# Reviewing a minibinder against an Actinomycetota transcriptional repressor

The target was a transcriptional repressor from Actinomycetota, or possibly one domain of it.

Target sequence: MRPEGSLLGQAGLRSTPQRLAIIRAVAAQPRPVTAQELYARLRGKRGSPGLATVYRTLNSLSEAGVLRTFAAGEGELAYRLCEPGHHHHLICESCGKVVEIPSCEVEEWADGVASRRGFVAIRHQADIFGLCASCRPEATGPTRHRPAGPARRAGTKRGAVRLTS

Starting sequence of the 89-residue minibinder: NPEADRHQRFLDRHMRIGKTLLREVRDPETRRAIRKYLRGLDLFEIYLRDYRELVRTGEDPEYAEELMEDLRNMRREIIRQHREILRML

Predicted starting complex, target first:
């Protein structure tokens, strides 16, 4: 939707070839990507950014709301470009797959919650963490990722479970 | 040993990050933070080697458990230092 130069401007960054390369590489990825992965993919080309430049650019874009951050393995952060108008994601804790949730389903619930408290809902943000079809065990098998999870066991059914089926 | 293997991957990855950043960063305060982070990784490496040796020999399993708990604590501190460095960049 917005060109990469406009996104850099949103973060208070002048467009440079290195910064454009970074945001294009993030935008090209189907899943969240770490700074180290971006650095590795961009290396070997003339004028490629150093790792510090990658981190500075990602930090500025994240602070400006252009990128969303996720926990990655080994204590790293991963980054993904935010799409305009999408505030709800299903995130696989095992492989990092991100699926956009249709807004109408969540908006009705959020509006109801807000109005019961005397608020007018202006915007909201909701992420749902779980295991995607590729990563989830068959009915009872072990998983590659342990949920950080709520107090509830994974098999306990509440209204929230319908969001993951 | 899967947990030791995970700690090895953690060490290798963060060591690469720290060394690369130290070559690139000029700001003295940020460089001091990177060096502290790298010293923590050096110590983590020593503990991990000691742990692996105790597991290999089967000697002193209680001490091996103590080293593993120390590794988990050091990992958390290294992650905190990594986040601090990112904020300084």
């Amino acid at each position: 939707m917005r060109p990469e130069g406009s996104l850099l401007g949103q973060a208070g960054l002048r467009s440079t070839p290195q910064r454009l390369a970074i945001i294009r590489a993030v935008a090209a990825q189907p899943r969240p990507v770490t700074a180290q992965e971006l650095y590795a993919r961009l290396r070997g080309k003339r004028g490629s950014p150093g790792l510090a430049t990658v981190y500075r650019t990602l930090n500025s874009l994240s602070e400006a709301g252009v990128l969303r951050t996720f926990a990655a393995g080994e204590g790293e952060l991963a980054y993904r470009l935010c799409e305009p108008g999408h505030h709800h994601h299903l995130i696989c804790e095992s492989c990092g797959k991100v699926v956009e949730i249709p807004s109408c389903e969540v908006e009705e619930w959020a509006d109801g919650v807000a109005s019961r408290r005397g608020f007018v809902a202006i915007r909201h943000q909701a992420d749902i963490f779980g295991l995607c079809a590729s990563c989830r065990p068959e009915a009872t098998g072990p998983t590659r990722h342990r949920p950080a999870g709520p107090a509830r066991r994974a098999g306990t059914k509440r209204g929230a479970v319908r969001l993951t089926s | 040993n899967p947990e030791a293997d995970r700690h090895q991957r953690f060490l290798d990855r963060h060591m690469r990050i720290g060394k690369t950043l130290l070559r690139e960063v000029r700001d003295p305060e940020t460089r001091r933070a990177i060096r502290k982070y790298l010293r923590g990784l050096d110590l983590f490496e020593i503990y991990l080697r000691d742990y692996r040796e105790l597991v290999r020999t089967g000697e002193d399993p209680e001490y091996a458990e103590e080293l593993m708990e120390d590794l988990r604590n050091m990992r958390r501190e290294i992650i905190r230092q990594h986040r601090e460095i990112l904020r300084m960049l």

The site on the target combined a helical surface, including Gln36, Tyr39, Leu51, Ala52 and Tyr55, with a loop and strand running from Glu74 to Leu77. The binder faced it with helices 1 and 3. All structures and binding outcomes here were computed, and none was measured. Each step made substitutions in the working design, meaning the best binder so far.

## Step 1: Thr20Ile

Thr20, in binder helix 1, rested against target Tyr39 and Leu51. Introducing Thr20Ile decreased predicted affinity, and the starting design was retained. The variant could not be placed reliably on the target, so contacts offered no explanation.

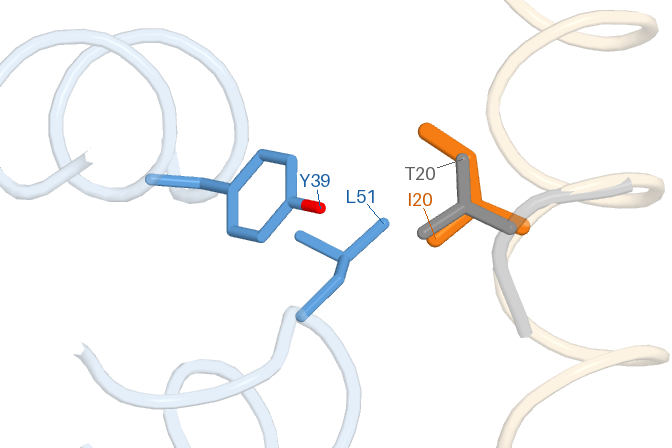
Thr20Ile beside Tyr39 and Leu51, with the old side chain gray, the new one orange and target residues blue. Throughout, dashed lines are the polar contacts of just the one model drawn; only those that persist from model to model count as bonds in the text.

## Step 2: Arg6Tyr/Arg83Lys

Arg6 in helix 1 grazed target Glu74, while Arg83 in helix 3 hydrogen-bonded to the target's Gly75 backbone and lay against its Leu77. With this pair engineered in, the binder was a looser predicted partner and was set aside. Its position was uncertain. Lysine may have lacked arginine's reach, but neither substitution was tested alone.

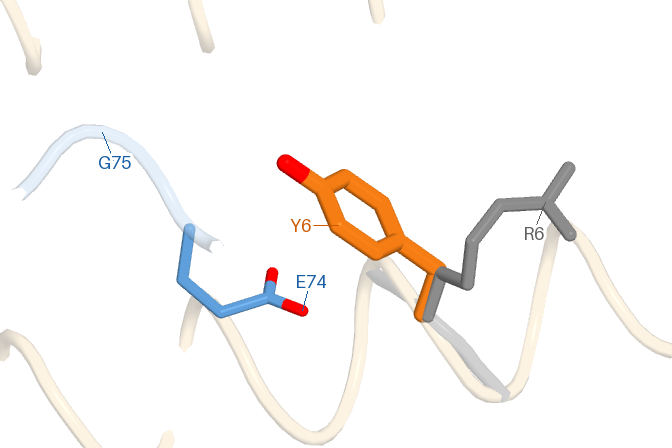
Arg6Tyr overlaid on the earlier pose, near target Glu74 and Gly75.

## Step 3: Arg9Tyr/His82Tyr/Leu89Lys

Binder Arg9 formed a salt bridge with target Glu74, and His82 hydrogen-bonded to target Tyr55. The terminal Leu89 covered target Ala52 and Tyr55, its backbone bonding to Arg56. As a variant of the working design, this was a far weaker predicted binder and was dropped. No dependable complex emerged. Losing the salt bridge or putting a charge on a nonpolar patch could have contributed.

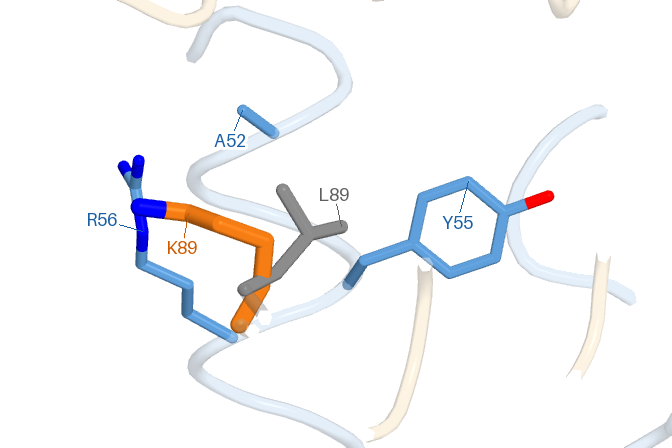
Leu89Lys overlaid on the earlier pose, near target Ala52, Tyr55 and Arg56.

## Step 4: Arg16Lys/Arg83Glu/Leu86Phe

Binder Arg16 brushed target Gln36, and Arg83 engaged target Gly75 and Leu77. Leu86 in helix 3 leaned on target Tyr55, its backbone bonding to Asn59. Incorporating these substitutions sharply reduced predicted affinity, and they were discarded. The new contacts were unresolved, but glutamate cannot replace arginine as a hydrogen-bond donor, and phenylalanine may have crowded Tyr55.

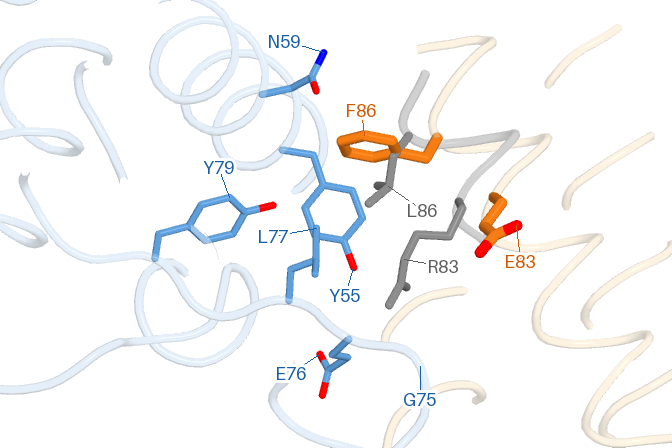
Leu86Phe and Arg83Glu with target residues including Tyr55, Asn59, Gly75 and Leu77.

## Step 5: Arg16Asn

Arg16, in helix 1, made only glancing contact with target Gln36. For the Arg16Asn variant, predicted affinity improved, and it became the working design. Asn16 hydrogen-bonded to Gln36, although binder His82 lost its bond to target Tyr55. The short amide, which can both donate and accept hydrogen bonds, probably suited the neighboring glutamine better than a long, flexible arginine.

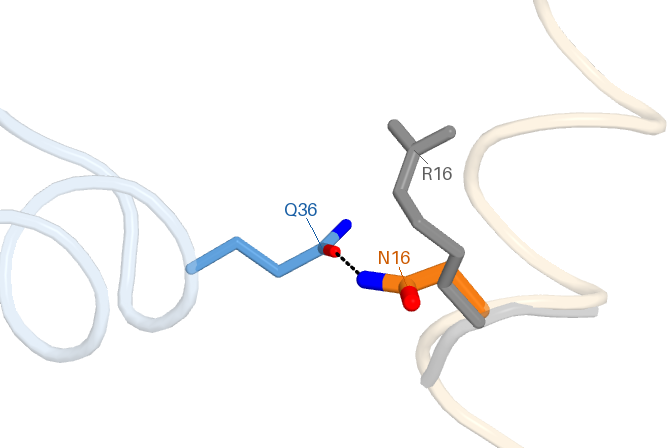
Arg16Asn beside target Gln36.

## Step 6: Pro2His

Pro2, at the start of helix 1, had no lasting target contact. Introducing Pro2His left predicted affinity about unchanged, and proline stayed. Histidine also made no steady contact, presumably being too far from the site.

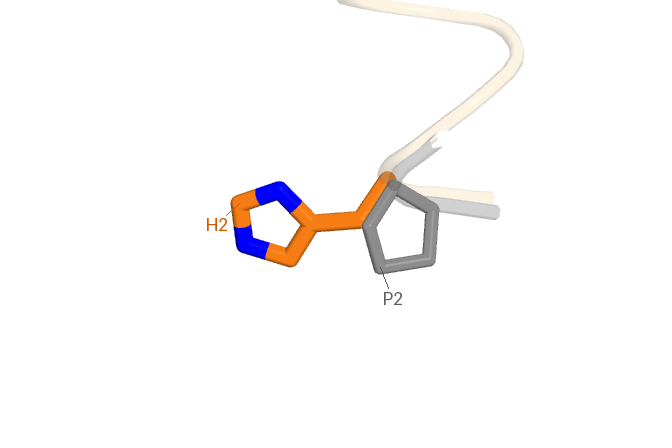
Pro2His, with no target residue close enough to draw.

## Step 7: Leu21Ile

Leu21 in helix 1 nestled among target Leu51, Ala52 and Tyr55. With Leu21Ile engineered in, the binder was a much looser predicted partner, so leucine was kept. The variant had no well-defined binding position. Isoleucine is the same size but branches nearer the backbone, suggesting that shape mattered on this patch.

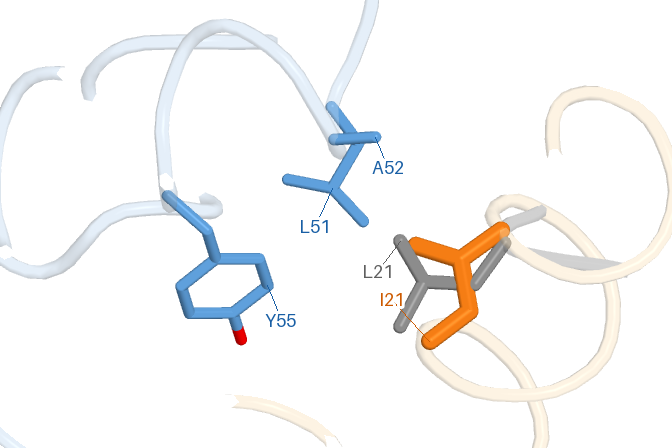
Leu21Ile overlaid on the earlier pose, near target Leu51, Ala52 and Tyr55.

## Step 8: Glu24Asp

Glu24 in helix 1 lay against target Gly50 and Leu51 and hydrogen-bonded to the backbone of Leu51 and Ala52. As a variant of the working design, Glu24Asp was a far weaker predicted binder and was rejected. Its placement was unreliable. Backbone NH groups at the start of a helix welcome a carboxylate, and aspartate, one carbon shorter, probably could not reach them.

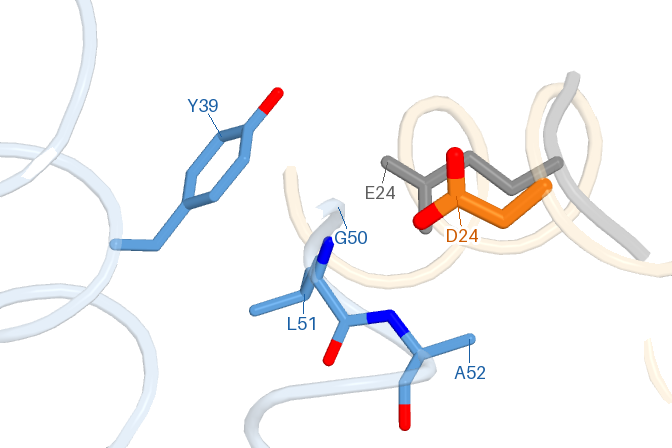
Glu24Asp overlaid on the earlier pose, near target Tyr39, Gly50, Leu51 and Ala52.

## Step 9: Arg75His

Arg75 in helix 3 formed a salt bridge with target Glu74. Incorporating Arg75His greatly reduced predicted affinity, and arginine remained. No trustworthy arrangement was found. A short, mostly neutral ring may have fitted poorly here, though this step could not separate shape from charge.

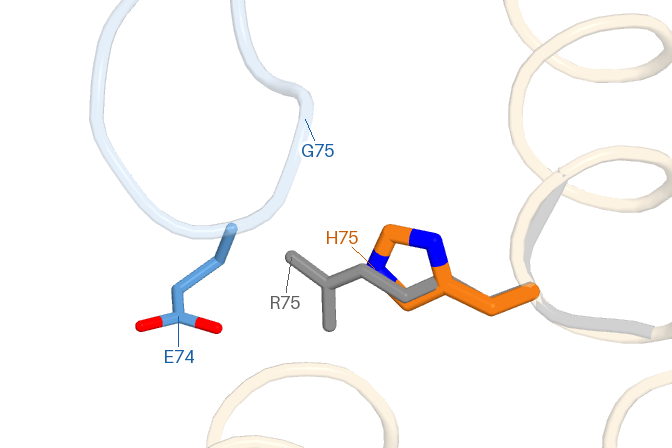
Arg75His overlaid on the earlier pose, near target Glu74 and Gly75.

## Step 10: Asn16Arg/Thr57Glu

Binder Asn16 hydrogen-bonded to target Gln36, while Thr57 in helix 2 had no stable target contact. For this variant, predicted affinity declined, and the working design stood. Arg16 again only skimmed Gln36, Glu57 stayed off the interface, and binder His82 regained its bond to target Tyr55. This mirrored step 5, pointing to position 16 as the likely cause.

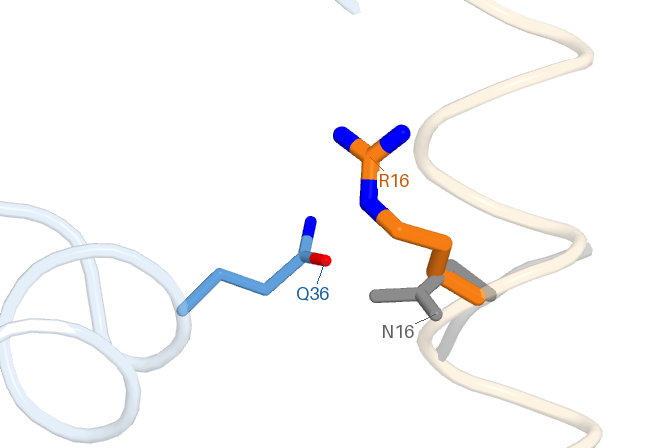
Asn16Arg beside target Gln36.

## Step 11: Tyr63Glu/Glu65Ala

Neither Tyr63 nor Glu65, both in helix 3, touched the target consistently. Introducing the pair decreased predicted affinity severely, and it was abandoned. The complex became uncertain, which lost contacts could not explain. The binder's own fold may have been disturbed.

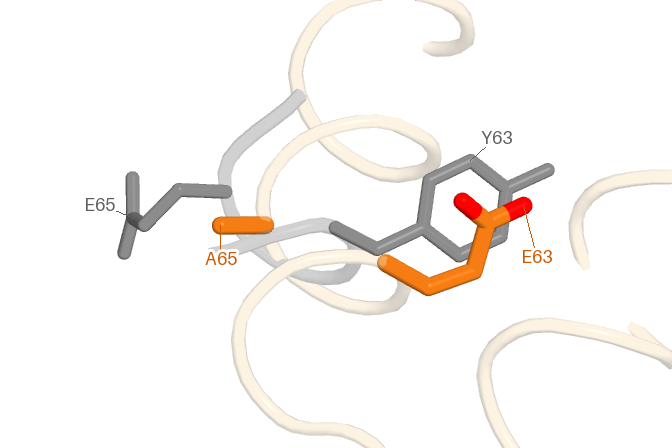
Tyr63Glu and Glu65Ala, with no target residue close enough to draw.

## Step 12: Arg13Tyr/Ile17Lys/His82Ser

In helix 1, Arg13 lay along target Glu74 and formed a salt bridge with Glu76, while Ile17 pressed on target Gln36 and Glu76. Binder His82 grazed target Tyr55 and Gly75. With these substitutions engineered in, the binder was a far looser predicted partner and went no further. It had no settled position. Losing the salt bridge and the isoleucine packing were plausible causes, neither tested alone.

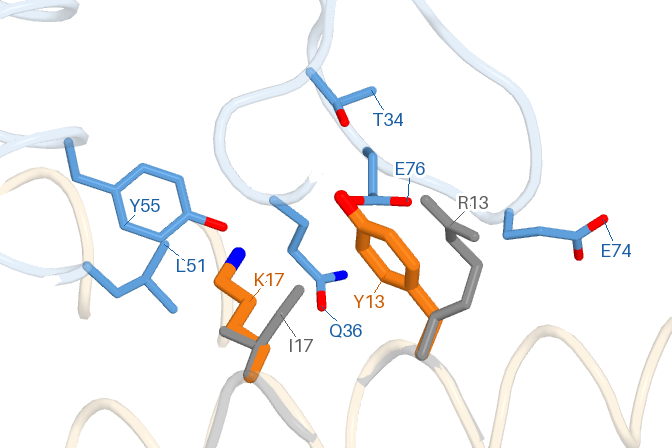
Arg13Tyr and Ile17Lys overlaid on the earlier pose, with target residues including Gln36, Glu74 and Glu76.

## Step 13: Lys19Glu/Leu43Glu/His82Phe

Lys19 in helix 1 and Leu43 in helix 2 lacked steady target contacts, and His82 only brushed target Tyr55 and Gly75. This variant was a stronger predicted binder and became the working design. Phe82 packed against Tyr55, while neither glutamate engaged the target. Binder Arg13 gained packing on target Glu76, and Asn16 lost its bond to target Gln36. A nonpolar ring against tyrosine may have helped, but the glutamates could also have acted indirectly.

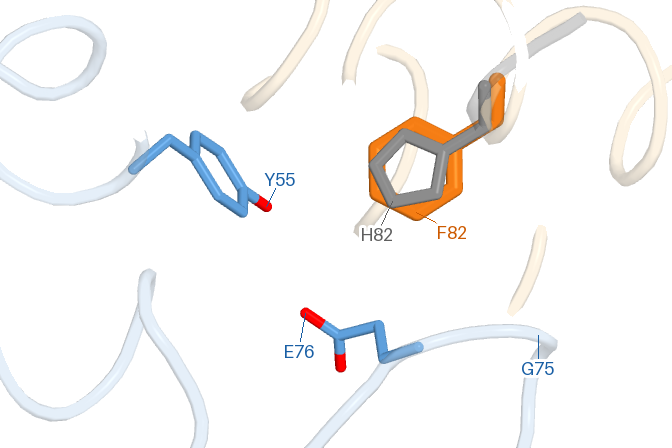
His82Phe beside target Tyr55, Gly75 and Glu76.

## Step 14: Arg75Met

By now, binder Arg75 scarcely reached target Glu74. Incorporating Arg75Met did not appreciably alter predicted affinity, and arginine was retained. Methionine made no persistent target contact. The charge therefore seemed dispensable in this background, and histidine's earlier penalty may have reflected its shape, its lower helix preference or the different background.

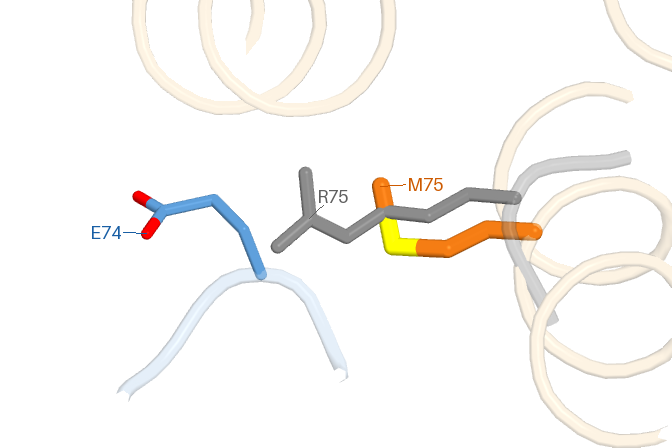
Arg75Met beside target Glu74.

## Step 15: Thr20Ile/Glu53Arg

Binder Thr20 still rested on target Tyr39 and Leu51, and Glu53 in helix 2 lay outside the interface. For this variant, predicted affinity improved, and both substitutions entered the working design. Ile20 kept the same neighbors, Arg53 made no steady contact, and binder Arg13 gained packing on target Gln36. Isoleucine suits nonpolar neighbors, yet it had fared worse alone in step 1. The gain therefore probably depended on Arg53 or on the substitutions adopted since.

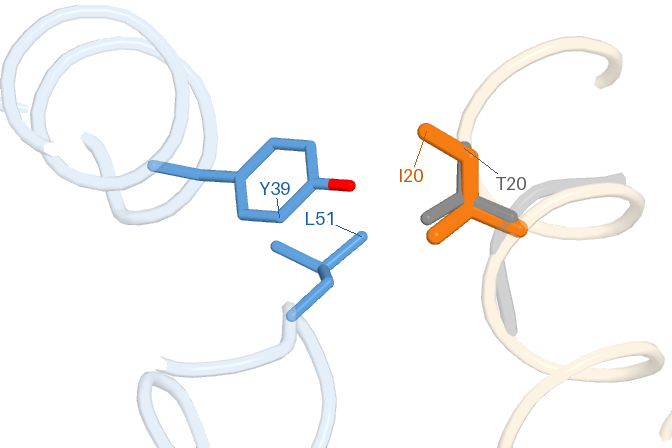
Thr20Ile beside target Tyr39 and Leu51.

## Step 16: Ile20Thr/Phe82His

Binder Ile20 sat against target Tyr39 and Leu51, and Phe82 against target Tyr55. Introducing both reversions left predicted affinity about unchanged, so the working design stayed. Thr20 kept the same partners, while His82 only grazed target Tyr55 and Gly75. Binder Leu21 gained packing on Tyr55, and Arg13 lost its packing on target Gln36. Unless the reversions offset each other, the recent gains may have owed something to substitutions outside the interface, in ways the contacts did not explain.

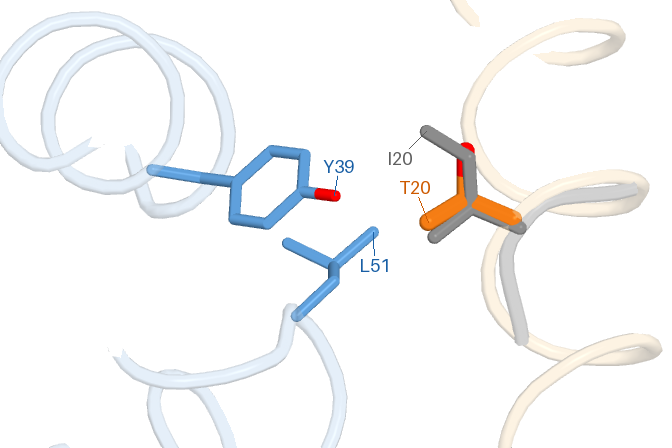
Ile20Thr beside target Tyr39 and Leu51.

## The final design

The best design came from step 15 and carried Arg16Asn/Lys19Glu/Thr20Ile/Leu43Glu/Glu53Arg/His82Phe. It was predicted to bind far better than the start, with a confidently modelled interface.

Final sequence: NPEADRHQRFLDRHMNIGEILLREVRDPETRRAIRKYLRGLDEFEIYLRDYRRLVRTGEDPEYAEELMEDLRNMRREIIRQFREILRML

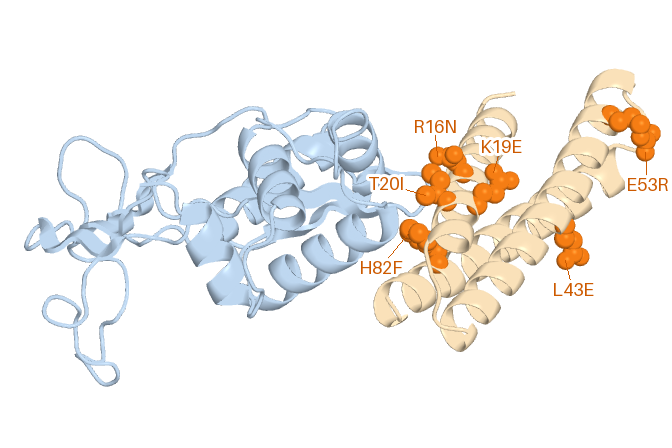
The final complex, with the target pale blue, the binder pale orange and side chains changed from the start as orange spheres.

## What this target wants from a binder

The predictions favored keeping leucine at binder position 21, against target Leu51 and Ala52, and glutamate at 24, reaching their backbone. Even close relatives, isoleucine and aspartate respectively, were costly. Asparagine was preferred to arginine at 16, although its hydrogen bond did not persist.

Along the target's Glu74 to Leu77 stretch, the favored designs kept salt bridges from binder Arg9 and Arg13, hydrogen bonds to the target backbone from His14 and Arg83, and packing from Phe10 and Ile79. Nonpolar binder residues also met target Gln36 (Ile17) and Tyr55 (Leu86 and Leu89). These positions were changed only in groups or not at all, so their individual importance remained uncertain.

There was latitude for threonine or isoleucine at 20, depending on background, and apparently for histidine or phenylalanine at 82. Position 75 accepted a long arginine or methionine. The predictions argued against histidine there, and against assuming that residues outside the interface, such as the binder's Tyr63 and Glu65, could be changed freely.